User: The target is the flagellar protein FliT: MPNAADRYQQLQLITLGEQLTEALRAKDWERVGQVDLQVRRCLAELATVESPSPELQKLKTQLHELYARVLPAYANACEQLRQLLINHMDYAEGRSAYLRTDLLQGER

The starting binder is a nanobody: DVQLVESGGGLVQPGGSLRLSCAASGFTSSNYYMGWFRQAPGKEREFIGAINWILGSTYYAISERGRFTISRDNSKNTLYLQMNSLRPEDTAVYYCAATDNLLIIPGSDDDYDYWGQGTLVTVSS

The predicted pose of the binder on its target:
């Protein structure tokens, strides 16, 4: 069995995977983005691990495969949100960024 | 080798309850997912719900209406399906499924590598 640190990292990957799939199932794209940031941080930490256990390597591979499977859905959702910016129903982030860049909305 | 054995099926009257069991053996670690599916005659296999064995978190089909509850007994490597308020439409063969891939989409039957032979539940009106 791997040491305690390795087991902790396994649980991190399992937990992030659960959070990602649940957010996707609920179509909670804001939550998907939040979990994506956590995944990127976790993967950066894992890159510094020396001699990871076979179980940790397997989970890392499984996470990469899951991530690859869900990226097209996330990209499609982002494209649909971009379309909402064109149509009047701005997504809060996009609308806020658009207004913050001073598109002369007040002074037109 | 991984084996899944379902039990607890049978004949039950509408409005009744039934608990199905699935005993798992042959896994080399606790890193697995288990779930329940069912298939009525002439219909496609339908996802009911699944459990991440390590985390204990459960996932139910979006169409699930709260009549079914998934639970487990870690000491026996046994998954349970509690079915309440049964209706004739619940008549089906119920299958236990499992995989040692913890990072799956729980409702996709293609993600499960091991399947039991099924147990028949008949709800007669």
């Amino acid at each position: 069995m791997p040491n305690a640190a390795d087991r902790y990292q396994q649980l991190q990957l399992i937990t992030l995977g659960e959070q990602l799939t649940e957010a996707l199932r609920a179509k909670d794209w804001e939550r998907v983005g939040q979990v994506d940031l956590q995944v990127r941080r976790c993967l950066a930490e894992l890159a510094t691990v020396e001699s990871p256990s076979p179980e940790l390597q397997k989970l890392k591979t499984q996470l990469h495969e899951l991530y690859a499977r869900v990226l097209p859905a996330y990209a499609n959702a982002c494209e649909q949100l971009r379309q909402l910016l064109i149509n009047h129903m701005d997504y809060a982030e996009g609308r806020s960024a658009y207004l913050r860049t001073d598109l002369l909305q007040g002074e037109r | 080798d991984v084996q899944l054995v379902e039990s607890g099926g049978g004949l039950v009257q509408p409005g009744g309850s039934l608990r199905l069991s699935c005993a798992a053996s042959g896994f080399t670690s606790s890193n697995y997912y288990m779930g329940w599916f069912r298939q009525a005659p002439g219909k496609e296999r339908e996802f009911i719900g699944a459990i991440n064995w390590i985390l204990g978190s459960t996932y139910y089909a979006i169409s699930e209406r709260g009549r079914f509850t998934i639970s487990r007994d870690n000491s026996k490597n046994t998954l349970y399906l509690q079915m309440n308020s049964l209706r004739p439409e619940d008549t089906a063969v119920y299958y236990c499924a499992a995989t040692d891939n913890l990072l799956i989409i729980p409702g996709s039957d293609d993600d499960y590598d091991y399947w039991g032979q099924g147990t028949l539940v008949t709800v007669s009106s």

Where do they meet?

Model: On a helical surface of FliT, spanning L11 to R25 and K58 to V70. Numbering is sequential along each chain, not by an antibody scheme. Every structure and outcome here is a computed prediction, not a laboratory measurement. Each step compares a binder mutation with the reference, the best design so far.

User: Binder L55, in CDR2, rests against target I14 and E18. Would you expect L55->Y to loosen the hold?

Model: Yes, the predicted hold loosens. No reliable pose emerges, so poor fit of the larger ring is only a guess.

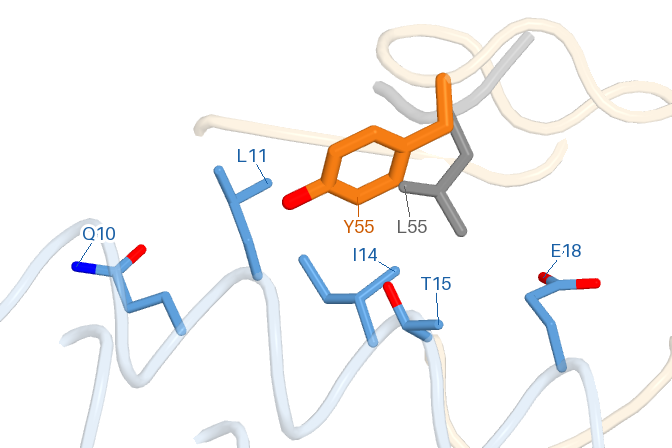
L55->Y laid onto the reference pose near target I14 and E18, with the old side chain gray, the new one orange and target residues blue. These views use one predicted model apiece and draw its polar contacts as dashes; the discussion ignores those that don't recur across predictions.

User: N31, in CDR1, grazes target R7, Q10 and I14. Judge N31->F: does binding drop?

Model: Yes, predicted binding drops. The binder's placement becomes uncertain, leaving no contacts to explain why.

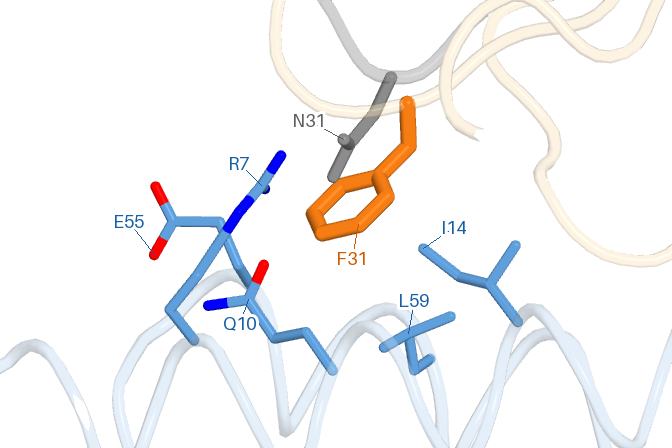
N31->F beside target R7, Q10 and I14.

User: S57, in CDR2, just reaches target E18. Should S57->R bind worse than the reference?

Model: No, it is expected to bind about the same, so serine stays. Arginine forms a salt bridge with target E22, and binder N31 gains a hydrogen bond to target Q10. Binder I105 loses its packing against target R69, which may offset those gains.

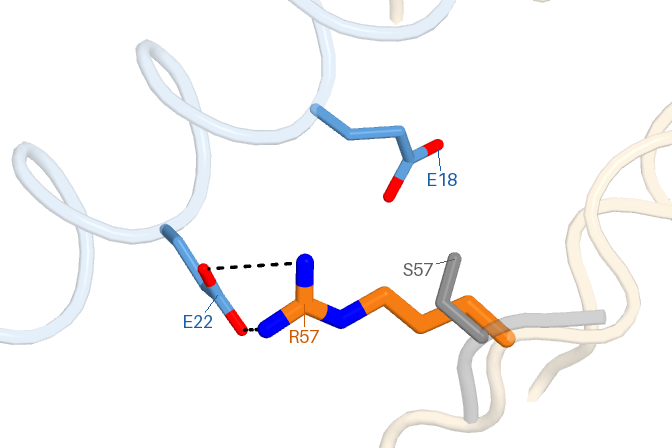
S57->R beside target E18 and E22.

User: D100, in CDR3, forms a salt bridge with target K58. What does D100->E do to affinity?

Model: It leaves predicted affinity about where it is, and aspartate stays. The longer glutamate only brushes target K58 and Q62, suggesting that the bridge contributes little.

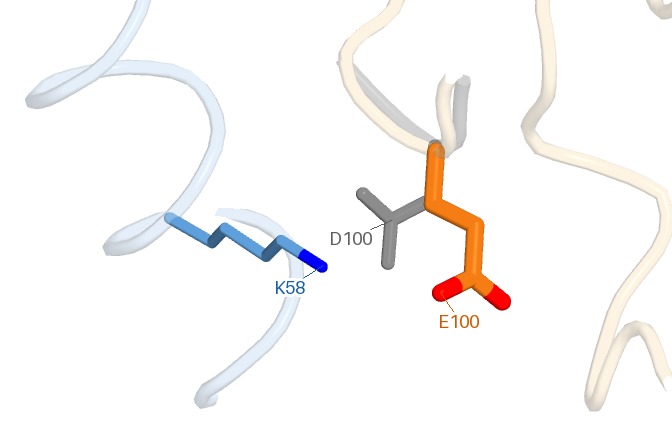
D100->E beside target K58.

User: L103, in CDR3, nestles among target G17, L59, Q62, L63 and L66. True or false: L103->Q strengthens binding.

Model: False; modelled binding gets weaker, with no dependable pose. A polar amide is probably a poor match for this leucine-rich patch.

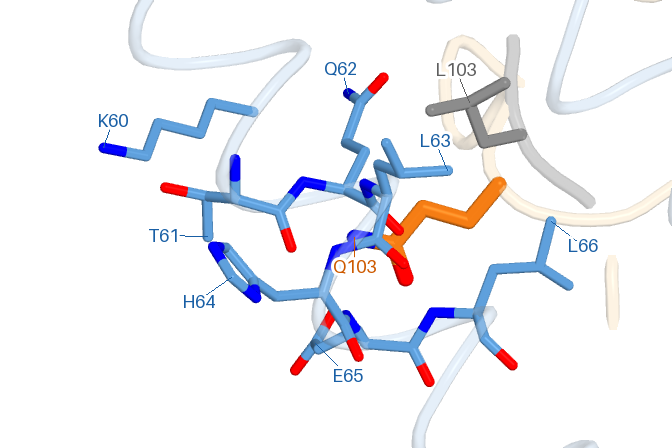
L103->Q laid onto the reference pose near target Q62, L63 and L66.

User: I54, in CDR2, lightly contacts target R7, L11 and I14. Would you expect I54->V to loosen the hold?

Model: No, the predicted hold tightens, and this variant becomes the reference. Valine packs against target I14. Being one carbon smaller, it may let the loop settle more snugly.

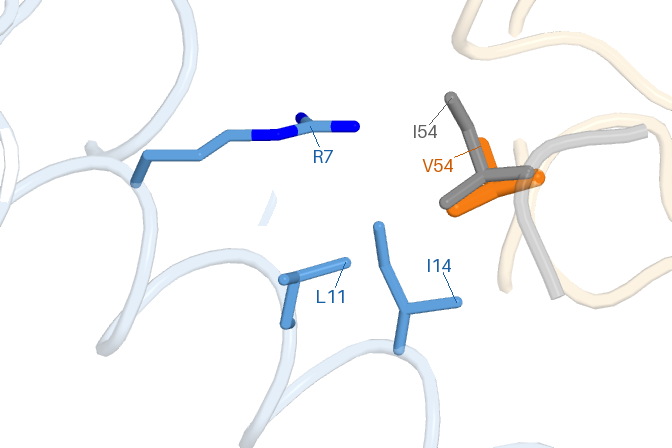
I54->V beside target R7, L11 and I14.

User: Back to binder L103, against target L59, L63 and L66. Judge L103->R: does binding drop?

Model: Yes, predicted binding drops sharply. No convincing pose is found, plausibly because burying a charge among leucines is costly.

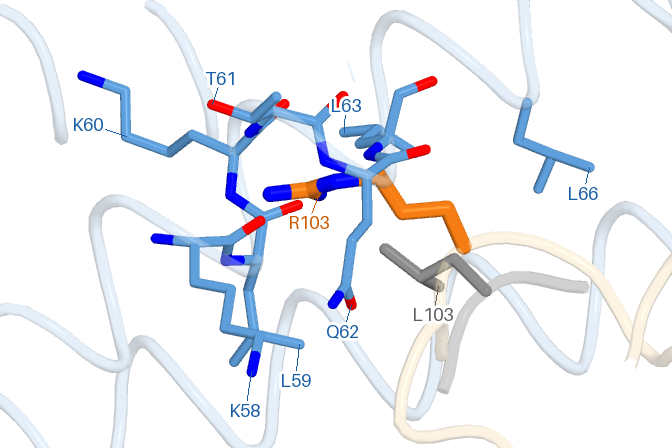
L103->R laid onto the reference pose near target L59, Q62, L63 and L66.

User: Binder L102 lies against target I14 and L59, and its backbone hydrogen-bonds to target Q62. Should L102->G bind worse than the reference?

Model: Yes, it is expected to bind worse. Glycine scarcely reaches target I14 and Q62, and binder Y33 and N52 lose their hydrogen bonds to target E18, although binder S30, N31 and L103 gain contacts. Removing the side chain probably costs both hydrophobic packing and loop rigidity.

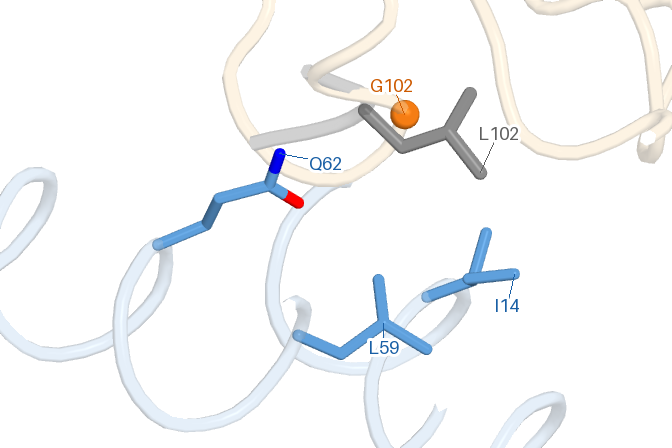
L102->G beside target I14, L59 and Q62.

User: D111, in CDR3, makes a salt bridge with target R69. What does D111->W do to affinity?

Model: It raises predicted affinity, so W111 joins V54 in the reference. Tryptophan lies against target L66 and R69, while binder D110 takes over the salt bridge. The likely benefit is added packing with the charge pairing preserved.

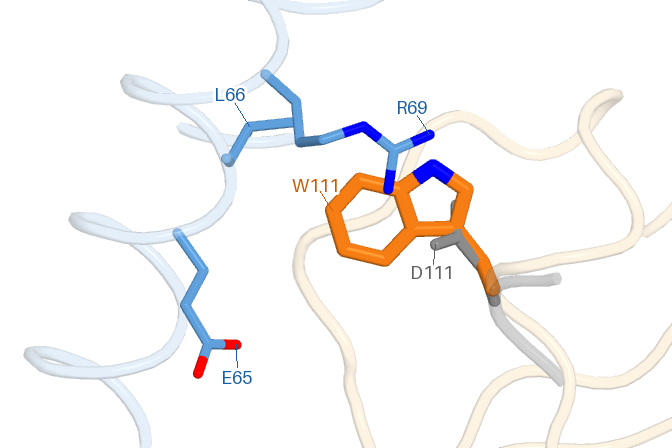
D111->W beside target E65, L66 and R69.

User: N52, in CDR2, touches target E18 and hydrogen-bonds to it. True or false: N52->Q strengthens binding.

Model: False; computed binding weakens. Glutamine keeps both interactions, and binder I104 and P106 gain contacts with target T21, but binder Y33 stops packing against target E18. The extra length may disturb that cluster, though the contacts do not clearly explain the result.

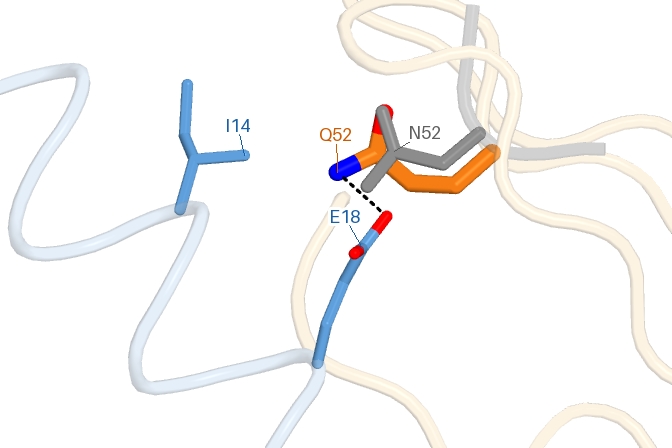
N52->Q beside target I14 and E18.

User: Binder L55 still sits against target I14 and E18. Would you expect L55->R to loosen the hold?

Model: Yes, the predicted hold loosens greatly. Arginine keeps that packing and adds a hydrogen bond to target T15 and a salt bridge with E18. However, binder Y33 loses its grip on target E18, and binder V54 its packing on target I14. The long, charged side chain seems to make its contacts at the expense of more useful ones.

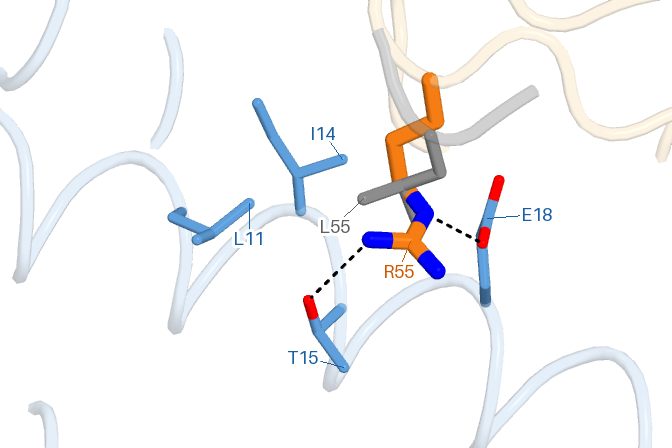
L55->R beside target I14, T15 and E18.

User: Y59, in CDR2, hydrogen-bonds to target E18 and leans on E18 and E22. Should Y59->R bind worse than the reference?

Model: No, it is predicted to bind better, and R59 enters the reference. Arginine forms salt bridges with target E18 and E22, hydrogen-bonds to T21 and the E18 backbone, and lies along T21, E22 and R25. Pairing with both acids probably outweighs the nearby positive charge of target R25 and the lost packing between binder L103 and target G17.

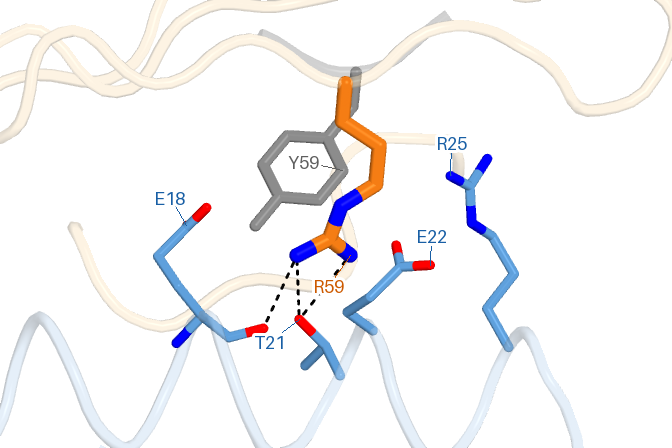
Y59->R beside target E18, T21, E22 and R25.

User: Binder L103 now contacts target I14, L59, Q62 and L63. Judge L103->R on this reference: does binding drop?

Model: Yes, modelled binding again falls steeply, without a trustworthy pose. The gains elsewhere apparently cannot make up for a charge in this hydrophobic patch.

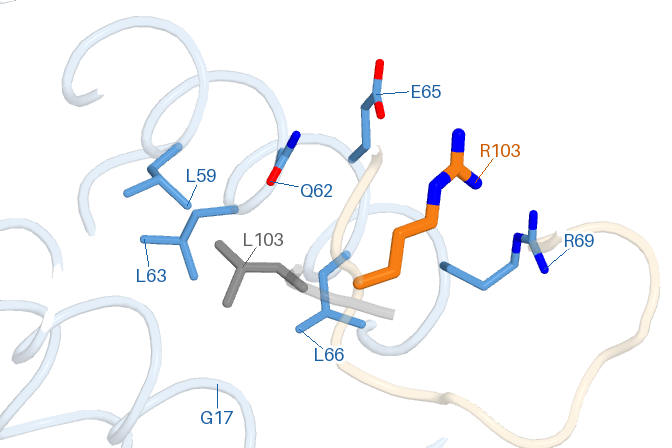
L103->R laid onto the reference pose near target G17, L59, L63 and L66.

User: In this step, binder L55, next to target I14 and E18, becomes serine. What does L55->S do to affinity?

Model: It reduces predicted affinity. Serine hydrogen-bonds to target E18 but gives up leucine's packing. Binder Y33 and N52 lose contacts with that glutamate, while binder I105 gains one with target T21. Leucine's size and hydrophobic shape may support the arrangement around target E18, which would also fit the tyrosine and arginine results.

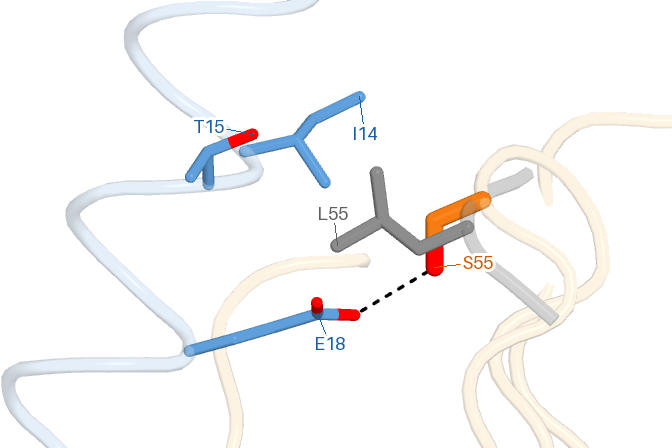
L55->S beside target I14, T15 and E18.

User: D110, in CDR3, has a salt bridge to target R69. True or false: D110->E strengthens binding.

Model: False; predicted binding is essentially unchanged, and aspartate stays. Glutamate makes the same bridge, so either acid appears to serve.

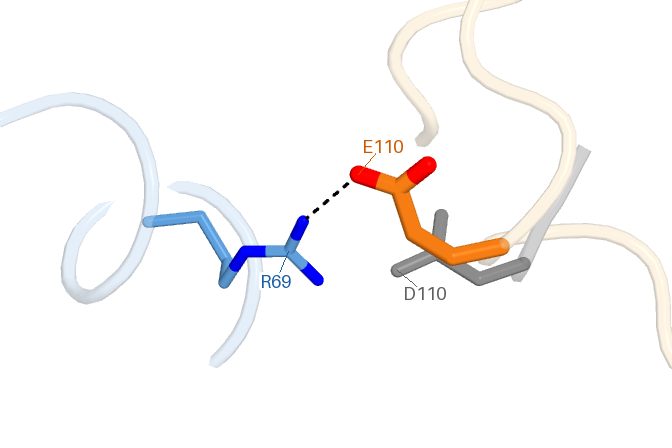
D110->E beside target R69.

User: Binder L103 is seated against target I14, L59, Q62 and L63. Would you expect L103->W to loosen the hold?

Model: Yes, the modelled hold loosens. Tryptophan also reaches target L13, G17, T21 and L66, with a backbone hydrogen bond to R69, but the pose shifts. Binder S30 and N31 gain hydrogen bonds, while binder Y33 and N52 lose contacts with target E18. The ring is probably too large to fit without moving the nanobody.

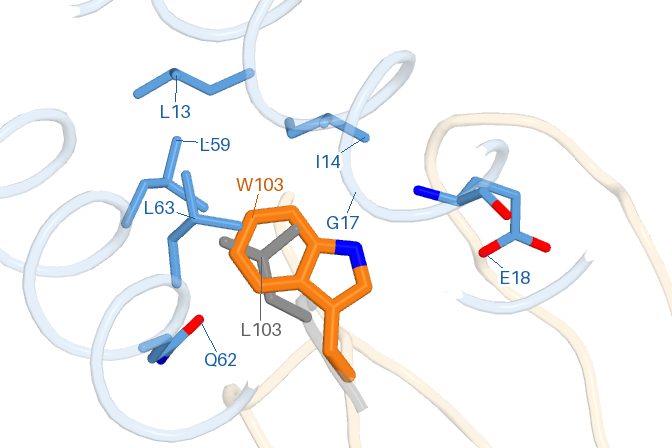
L103->W beside target L13, I14, G17, L59, Q62 and L63.

User: Which design is best overall?

Model: The one combining I54->V, D111->W and Y59->R. It is predicted to bind far better than the start, and its interface is modelled with confidence.

Its sequence is: DVQLVESGGGLVQPGGSLRLSCAASGFTSSNYYMGWFRQAPGKEREFIGAINWVLGSTRYAISERGRFTISRDNSKNTLYLQMNSLRPEDTAVYYCAATDNLLIIPGSDDWYDYWGQGTLVTVSS

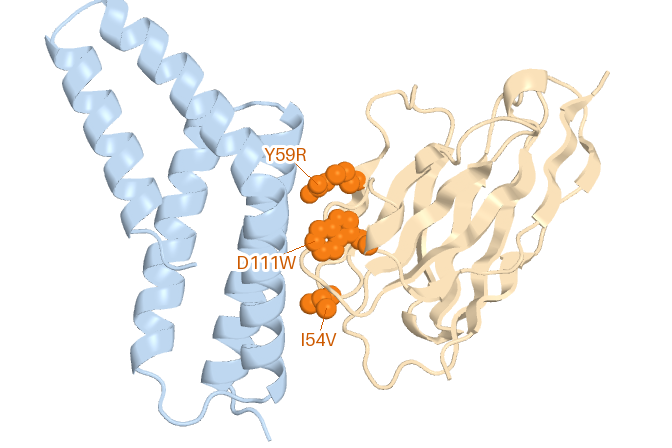
The whole final complex, with the target pale blue, the binder pale orange and the side chains of binder V54, R59 and W111 as orange spheres.

User: What does this target want from a binder?

Model: The predictions favor well-fitted aliphatic side chains on the hydrophobic surface formed by target I14, L59 and L63. In the binder, that means leucine at 55, 102 and 103, and valine at 54.

Target E18 and E22 suit arginine at binder position 59, with binder Y33, N52 and S57 also hydrogen-bonding to target E18. Target L66 and R69 suit tryptophan at binder position 111, alongside either acid at 110.

The predictions argue against polar, charged or bulky aromatic replacements at binder positions 55 and 103, especially arginine. They also disfavor glycine at 102, phenylalanine at 31 and glutamine at 52. Extra contacts alone are a poor guide: variants that gain some while disturbing binder Y33's contact with target E18 are consistently predicted to bind worse.